Q: How can a nanobody cover a patch of greasy phenylalanines while also satisfying the charged side chains and exposed backbone around it? The target is a bacterial TIGR00266 family protein.

Target sequence: MQIELEGNPDFGEARVQLESGEGIRAASGAMNWMQGPISLKARLLGGLGTSLARRVLGGTSLFITEFSADGDSRLALGHAMAGTLVRTTVTSEGLLIAGGAFTACTQGVRLKTRFGGFKAFFSGKGAFFIEAAGEGEVLFGAYGALVEKELDGDLVVDNGHVVAWEHTLDWKLGTAGGLKTTLFSGEGLVMRFSGRGRIWLQTRHLAGTAGWITPFLRG

Starting nanobody: QLQLVETGGGLVKPGGSLRLSCVVSGFTSKTIYEAWVRQAPGKELEWVSDIDLDRGITYYADSVKGRFTISTDNAKNTLYLQMSSLKPEDTAVYYCARADEDEEDDPIYWGQGTQVTVSS

Predicted starting complex, target first:
């Protein structure tokens, strides 16, 4: 299986060459086009247990499509937002990926939906993360430009700008300096990271764009 | 299998106090979050407080900070919300909620709710 990234840094797309017996898993809506004998199987990632939870969550569940080649095939995968597409190897410690950023992974990667807490959930800024662990590669996308940091210490990030981080980092939710003004997000929600590890940030976030656009939309 | 049952609600005067309890039964999975959420008449659900058990951190909504205290008693499988300096705007149905860790996801469970009414 060959994976090549094209269109980076501004409009990243993964071009996947598959041979018979090979497969890849992708987020729903990630497939741009496919060619050749490919079978598809859908799975729901992230179960919601109650009717109350369904009302509150607003459709943050993720569908995963398993693509399985029955011969030489090609597949193009992309993130919904314009920006950089990242390809990286999963370590034994694993990665946490914002649910909306996850694009694809190879078959050796195990995926688990993680709940980021009730505070984050009720903020409307995304409370579900994909934990990717095992052996293989994962693809995820940024909205806008990608900022990769090797953290050794503390970092405060607006919740909407977080794309992914290594499991070696600790984090907690907070507010921006105790101020009533919300310079980072609508409710001032931030993630405070600490420790040693890699973190990926995006220079835009969907909630910010939507908020800017909403006054111009016909009601 | 898992059941969450809230108790301790009732009618209280402004400035008063109540302690809500949420008893969890029928399950032994690892718990990662426990929370209180409320719904005032005609309003959307509002997050009140939670415990991040993996990180050992408690969080409070600004509207209740300094007045409410969340706590847990693992020996009794009980979550508490100590409410003091109650105001009429605290009138709501209060739900407890719990998130557990499982193999492929972190399932979320809800109680049936208990009514708190703050009125003269």
């Amino acid at each position: 299986m060959q994976i090549e990234l094209e269109g980076n840094p501004d409009f990243g797309e993964a071009r996947v060459q598959l041979e018979s017996g090979e497969g890849i898993r992708a987020a729903s809506g990630a497939m741009n086009w496919m060619q050749g004998p490919i079978s598809l199987k859908a799975r729901l990632l992230g179960g919601l247990g109650t009717s109350l939870a369904r009302r509150v969550l607003g459709g943050t569940s993720l569908f995963i499509t398993e693509f399985s080649a029955d011969g030489d095939s090609r597949l193009a995968l992309g993130h919904a937002m314009a920006g950089t597409l990242v390809r990286t190897t999963v370590t034994s410690e694993g990665l946490l990926i914002a649910g909306g950023a996850f694009t694809a992974c190879t078959q050796g990667v195990r995926l688990k939906t993680r709940f980021g807490g009730f505070k984050a959930f009720f903020s409307g800024k995304g409370a579900f993360f994909i934990e990717a662990a095992g052996e293989g590669e994962v693809l995820f996308g940024a909205y806008g430009a990608l900022v990769e940091k090797e953290l050794d210490g503390d970092l405060v990030v607006d919740n909407g700008h977080v794309v992914a981080w290594e499991h070696t980092l600790d984090w907690k939710l907070g507010t921006a300096g105790g101020l009533k003004t919300t310079l980072f997000s609508g409710e001032g929600l931030v993630m405070r990271f600490s420790g040693r590890g890699r973190i990926w940030l995006q220079t835009r976030h969907l909630a910010g764009t939507a908020g800017w656009i909403t006054p111009f939309l016909r009601g | 299998q898992l059941q969450l049952v809230e108790t301790g609600g009732g009618l209280v005067k402004p400035g008063g106090s109540l302690r809500l309890s949420c008893v969890v039964s029928g399950f032994t999975s690892k718990t990662i979050y426990e929370a209180w959420v409320r719904q005032a008449p005609g309003k959307e659900l509002e997050w009140v407080s939670d415990i991040d058990l993996d990180r050992g951190i408690t969080y409070y909504a600004d509207s209740v900070k300094g007045r409410f205290t969340i706590s847990t008693d693992n020996a009794k499988n009980t979550l508490y919300l100590q409410m003091s300096s109650l105001k009429p705007e605290d009138t709501a149905v209060y739900y407890c909620a719990r998130a557990d860790e499982d193999e492929e996801d972190d399932p979320i469970y809800w109680g049936q709710g208990t009514q708190v009414t703050v009125s003269s």

A: The starting binder meets target F115, F118 and F122 with nonpolar side chains, while CDR3 lies along target T113 and R114, and CDR2 along target W171 to L173. Numbering is sequential, not an antibody scheme. All structures and effects here are computed predictions, and real binding may differ.

Q: Should I expect D54R with R55W to leave binding intact, or change it?

A: Binder D54 has no lasting contact, while R55 rests against target W171 and hydrogen-bonds to its backbone. The prediction is a change for the better, so this mutant becomes the template. R54 now meets W171, and W55 keeps the backbone bond while covering target D170 and K172. Broader coverage of this strand may explain the gain.

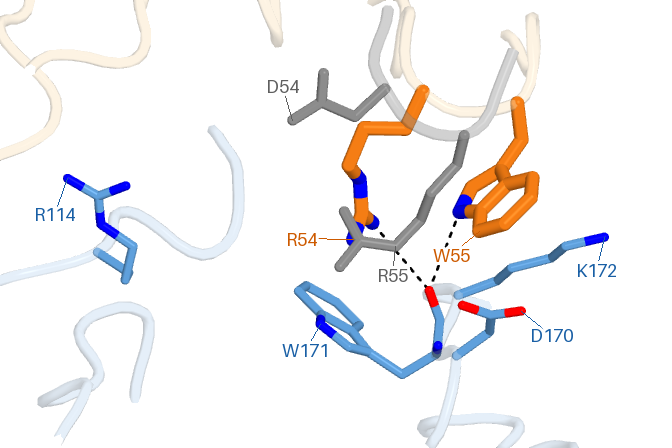
D54R and R55W near target R114, D170, W171 and K172, with old side chains gray, new ones orange and target residues blue. Dashes in these pictures mark polar contacts in a single prediction; some don't hold up in repeat predictions, and the text doesn't count them.

Q: Choose one label for R54V with I108P: beneficial, detrimental or neutral.

A: R54 touches target W171, and I108 lies against target F115 and F118. Strongly detrimental, by prediction. No reliable complex emerges, though proline could plausibly distort CDR3 beside the phenylalanines, and valine may not reach W171.

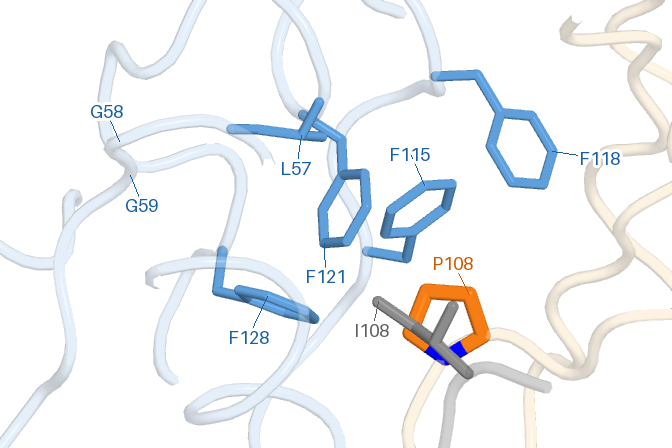
I108P near target F115, F118, F121 and F128.

Q: What's the verdict on W55Y, D102Y, E103Y and D105L together?

A: W55 contacts target D170 to K172. The three acidic residues lie near target R114, with D105 also reaching target G46 and G47. Unfavorable: much weaker predicted binding. The binder's placement is uncertain, but stripping negative charge beside a basic strand may contribute.

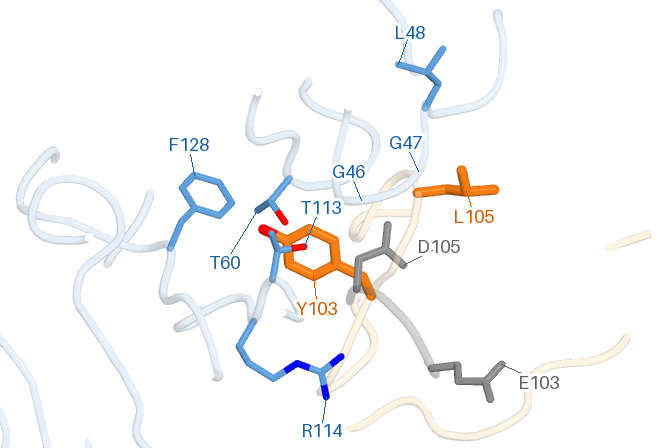
D105L and E103Y, laid onto the earlier pose, near target G46, G47, T113 and R114.

Q: Could P107R cost the binder some of its grip?

A: P107, in CDR3, has no persistent target contact. No, the modelled grip tightens, and this becomes the template. R107 has no steady partner either, but binder D105 trades its bond to target G47 for contact with target T113, and E101 loses a salt bridge to target R114. Removing proline may let the loop settle differently.

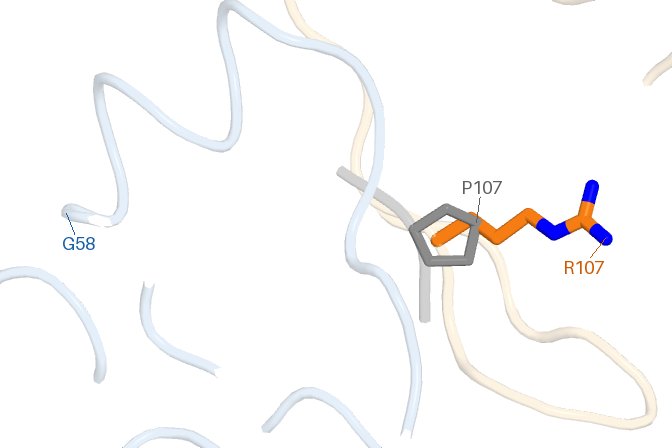
P107R near target G58.

Q: What is the expected outcome of E103Q relative to the template?

A: The backbone of E103 hydrogen-bonds to target K112. Binding is likely much impaired. Q103 keeps that bond and adds one to target R114, but binder R54 and W55 lose contacts around target W171. The negative charge may matter near K112 and R114, although local contacts don't explain the drop.

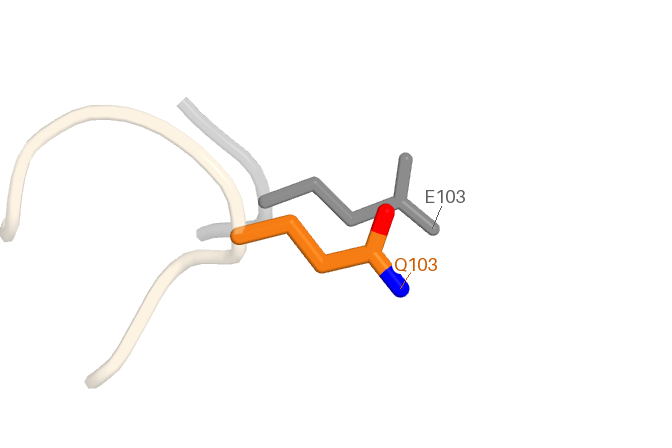
E103Q, with no target residue close enough to draw.

Q: Should I prioritize D105G with D106Y?

A: D105 touches target G46 and T113, while D106 contacts target T113 and F115 and forms a salt bridge with R114. No, on this template predicted binding falls sharply. Y106 reaches target T60 and F128, but gives up that salt bridge, and binder R54 leaves target W171. Gains at one edge may come at the other's expense.

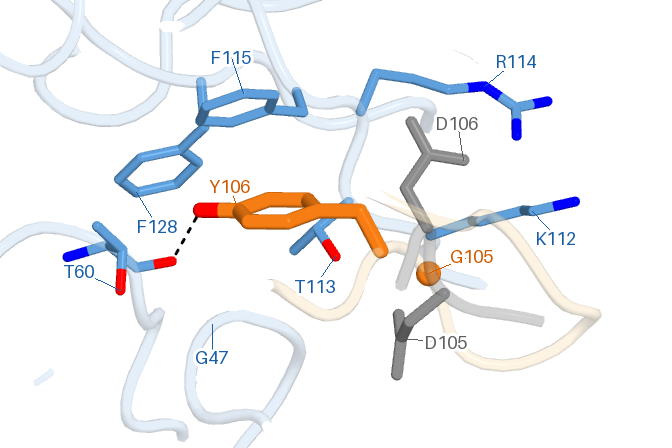
D105G and D106Y near target T60, T113, R114, F115 and F128.

Q: Would Y33L, R54S, A97F and R98M leave binding intact?

A: Y33 spans target F115 to F118, and R54 holds target W171. A97 sits against target F118, which R98 only grazes. Expect a large change for the worse. Without a dependable pose the cause is unclear, though phenylalanine at binder position 97 might crowd F118.

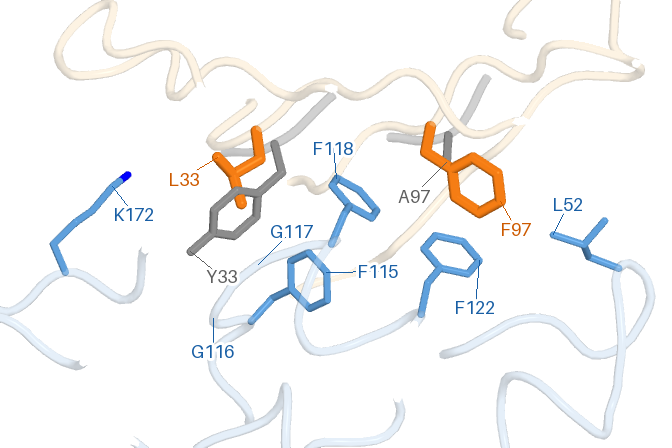
Y33L and A97F near target F115, G116, G117, F118 and F122.

Q: Which label fits Y33S, E34D, D105G and D106Y together?

A: Y33 covers target F115 to F118, and E34 has no stable contact. D105 and D106 hold target T113, with D106 also pairing with R114. Beneficial, by prediction, and this is the new template. S33 touches only F118, and D34 and G105 make little contact. Y106 lies among target T60, T113, R114, F115 and F128, while binder R54 bonds to the F115 backbone and still touches target W171.

The same CDR3 pair fares badly alone, so one or both CDR1 replacements make the difference. Perhaps a smaller residue 33 lets both edges of the interface seat together.

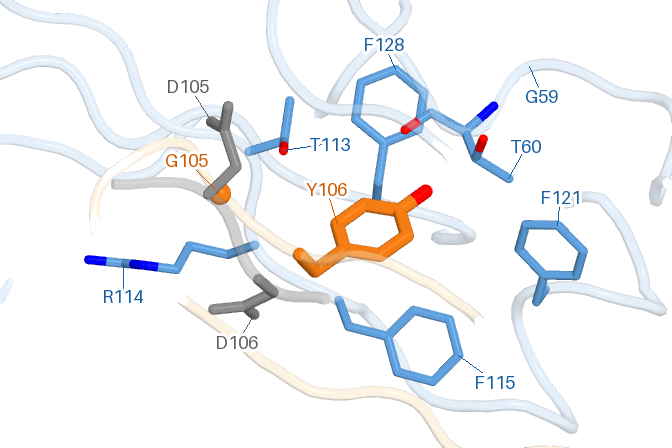
D105G and D106Y near target T60, T113, R114, F115, F121 and F128.

Q: What's the verdict on I32L with R107Q?

A: I32 skims target F115, and R107 now rests against target G47. Unfavorable: weaker predicted binding. L32 remains marginal, Q107 only brushes the G47 loop, and binder R54 loses target W171. Either replacement could be shifting the loops.

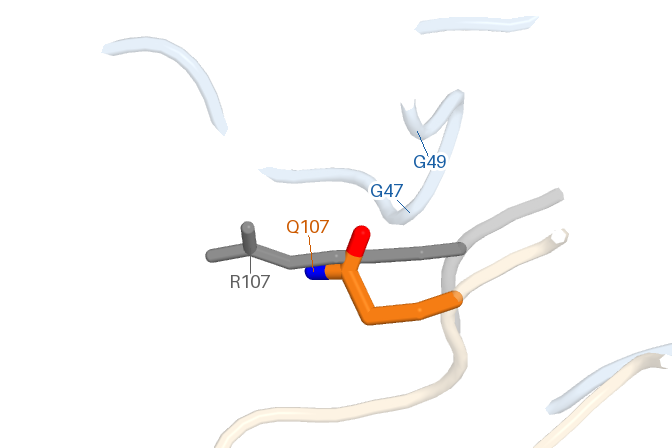
R107Q near target G47 and G49.

Q: Could D34M with A97Y cost some grip?

A: A97 contacts target F118, which D34 hardly reaches. Yes, the computed grip loosens greatly. M34 stays peripheral, and Y97 touches F118 and target F122, but binder W110 loses F122 and R54 loses target W171. The added ring probably disrupts existing packing.

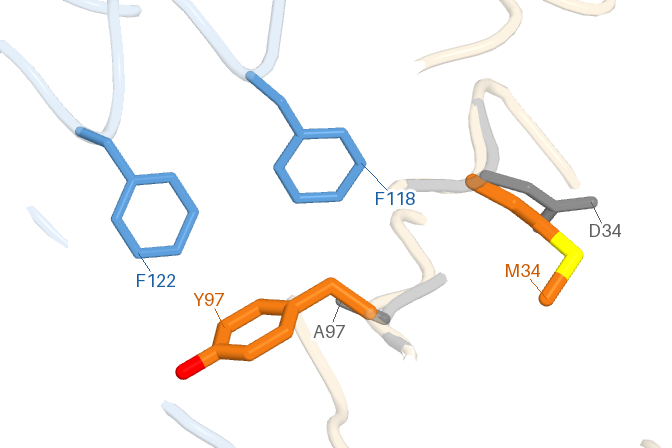
A97Y and D34M near target F118 and F122, with the old binder laid onto the new pose.

Q: How should A35M, R54L, Y106T and Y109H compare with the template?

A: On the target, A35 meets F118, R54 links F115 and W171, Y106 reaches from T60 to F128, and Y109 touches G49. Binding is expected to be severely impaired. No trustworthy pose results, so crowding at F118 and loss of the Y106 ring are only possible causes.

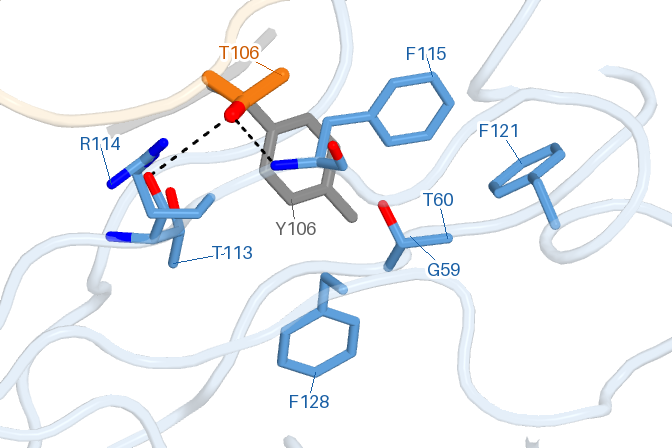
Y106T near target T60, T113, R114, F115 and F128.

Q: Is T58I worth prioritizing?

A: T58, in CDR2, makes no sustained target contact. There is no particular reason to: predicted binding is about the same, and the template stays. I58 doesn't engage the target either, which probably explains the tolerance.

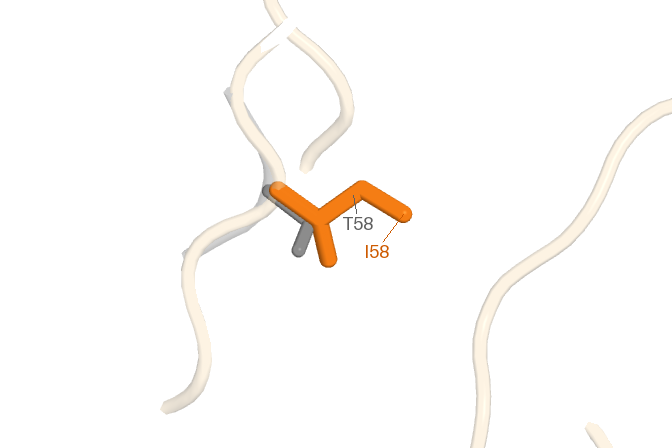
T58I, with no target residue near enough to show.

Q: Should I expect I32L with A99I to change binding?

A: I32 lightly touches target F115, and A99 nestles against F115 and F118. Yes, much for the worse in the prediction. Both new residues keep those partners, but binder R54 loses target W171 and Y106 loses a backbone bond to target T113. I99 may wedge the surfaces apart, though I32L appears in both this and an earlier poorer mutant.

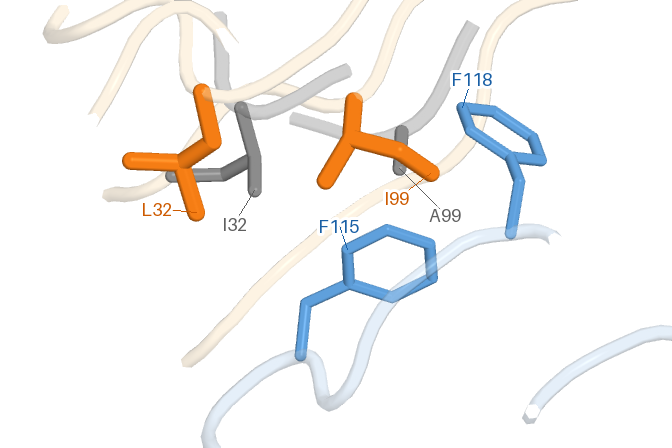
A99I and I32L near target F115 and F118.

Q: Is S33M beneficial, detrimental or neutral?

A: S33 contacts target F118. The prediction is strongly detrimental. M33 adds contact with target F115 and G117, but binder R54 loses F115 and W171, and W55 loses its W171 backbone bond. The longer side chain seems to displace CDR2.

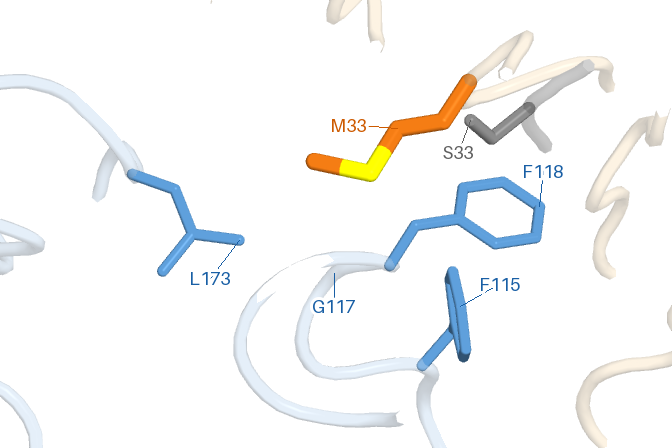
S33M near target F115, G117, F118 and L173.

Q: What's the verdict on D52A?

A: D52 just brushes target G117. Unfavorable: weaker modelled binding. A52 has no lasting contact, binder R54 abandons target F115 and W171 for a salt bridge with target D170, and W55 loses its backbone bond. The aspartate may help orient R54.

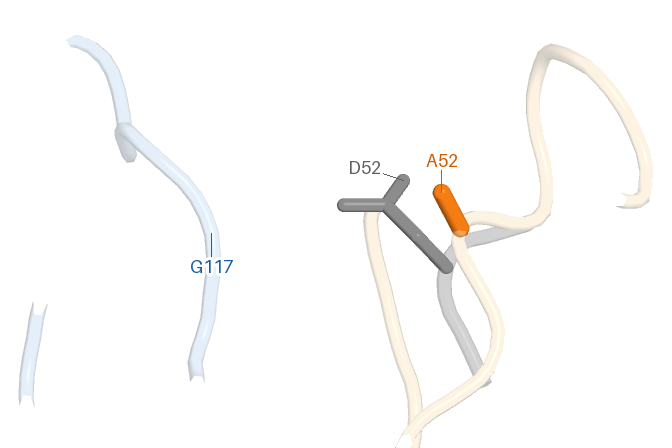
D52A near target G117.

Q: Which design comes out best overall?

A: The one carrying Y33S, E34D, D54R, R55W, D105G, D106Y and P107R. It is predicted to bind far better than the start, with a confidently modelled interface.

Final sequence: QLQLVETGGGLVKPGGSLRLSCVVSGFTSKTISDAWVRQAPGKELEWVSDIDLRWGITYYADSVKGRFTISTDNAKNTLYLQMSSLKPEDTAVYYCARADEDEEGYRIYWGQGTQVTVSS

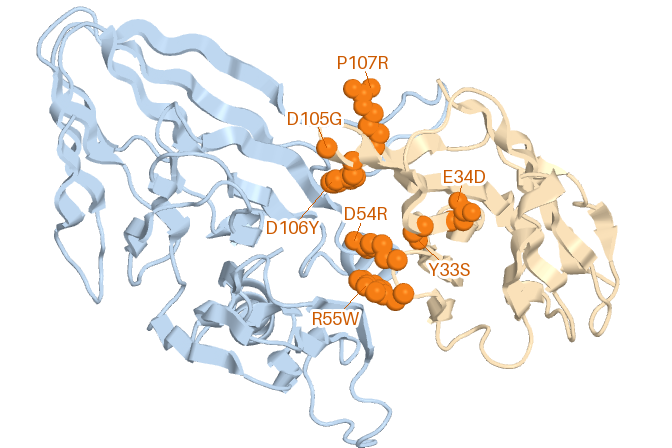
The final complex, with the target pale blue, the binder pale orange and side chains that differ from the start as orange spheres.

Q: What does this target want from a binder?

A: The predictions favor small residues at binder positions 33, 35, 97 and 99, facing target F118, with hydrophobic V37, W47, I108 and W110 around the phenylalanine patch. Every mutant enlarging one of those small residues fares much worse, although only position 33 is tested alone.

At one edge, they favor binder R54 and aromatic W55 against target W171 to L173, apparently supported by D52. At the other, they favor acidic E103, arginine over proline at 107, and Y106 reaching target F115 and F128, provided that Y106 and G105 come with the CDR1 replacements. They discourage extra bulk at the center, and new contacts gained while CDR2 slips from target W171.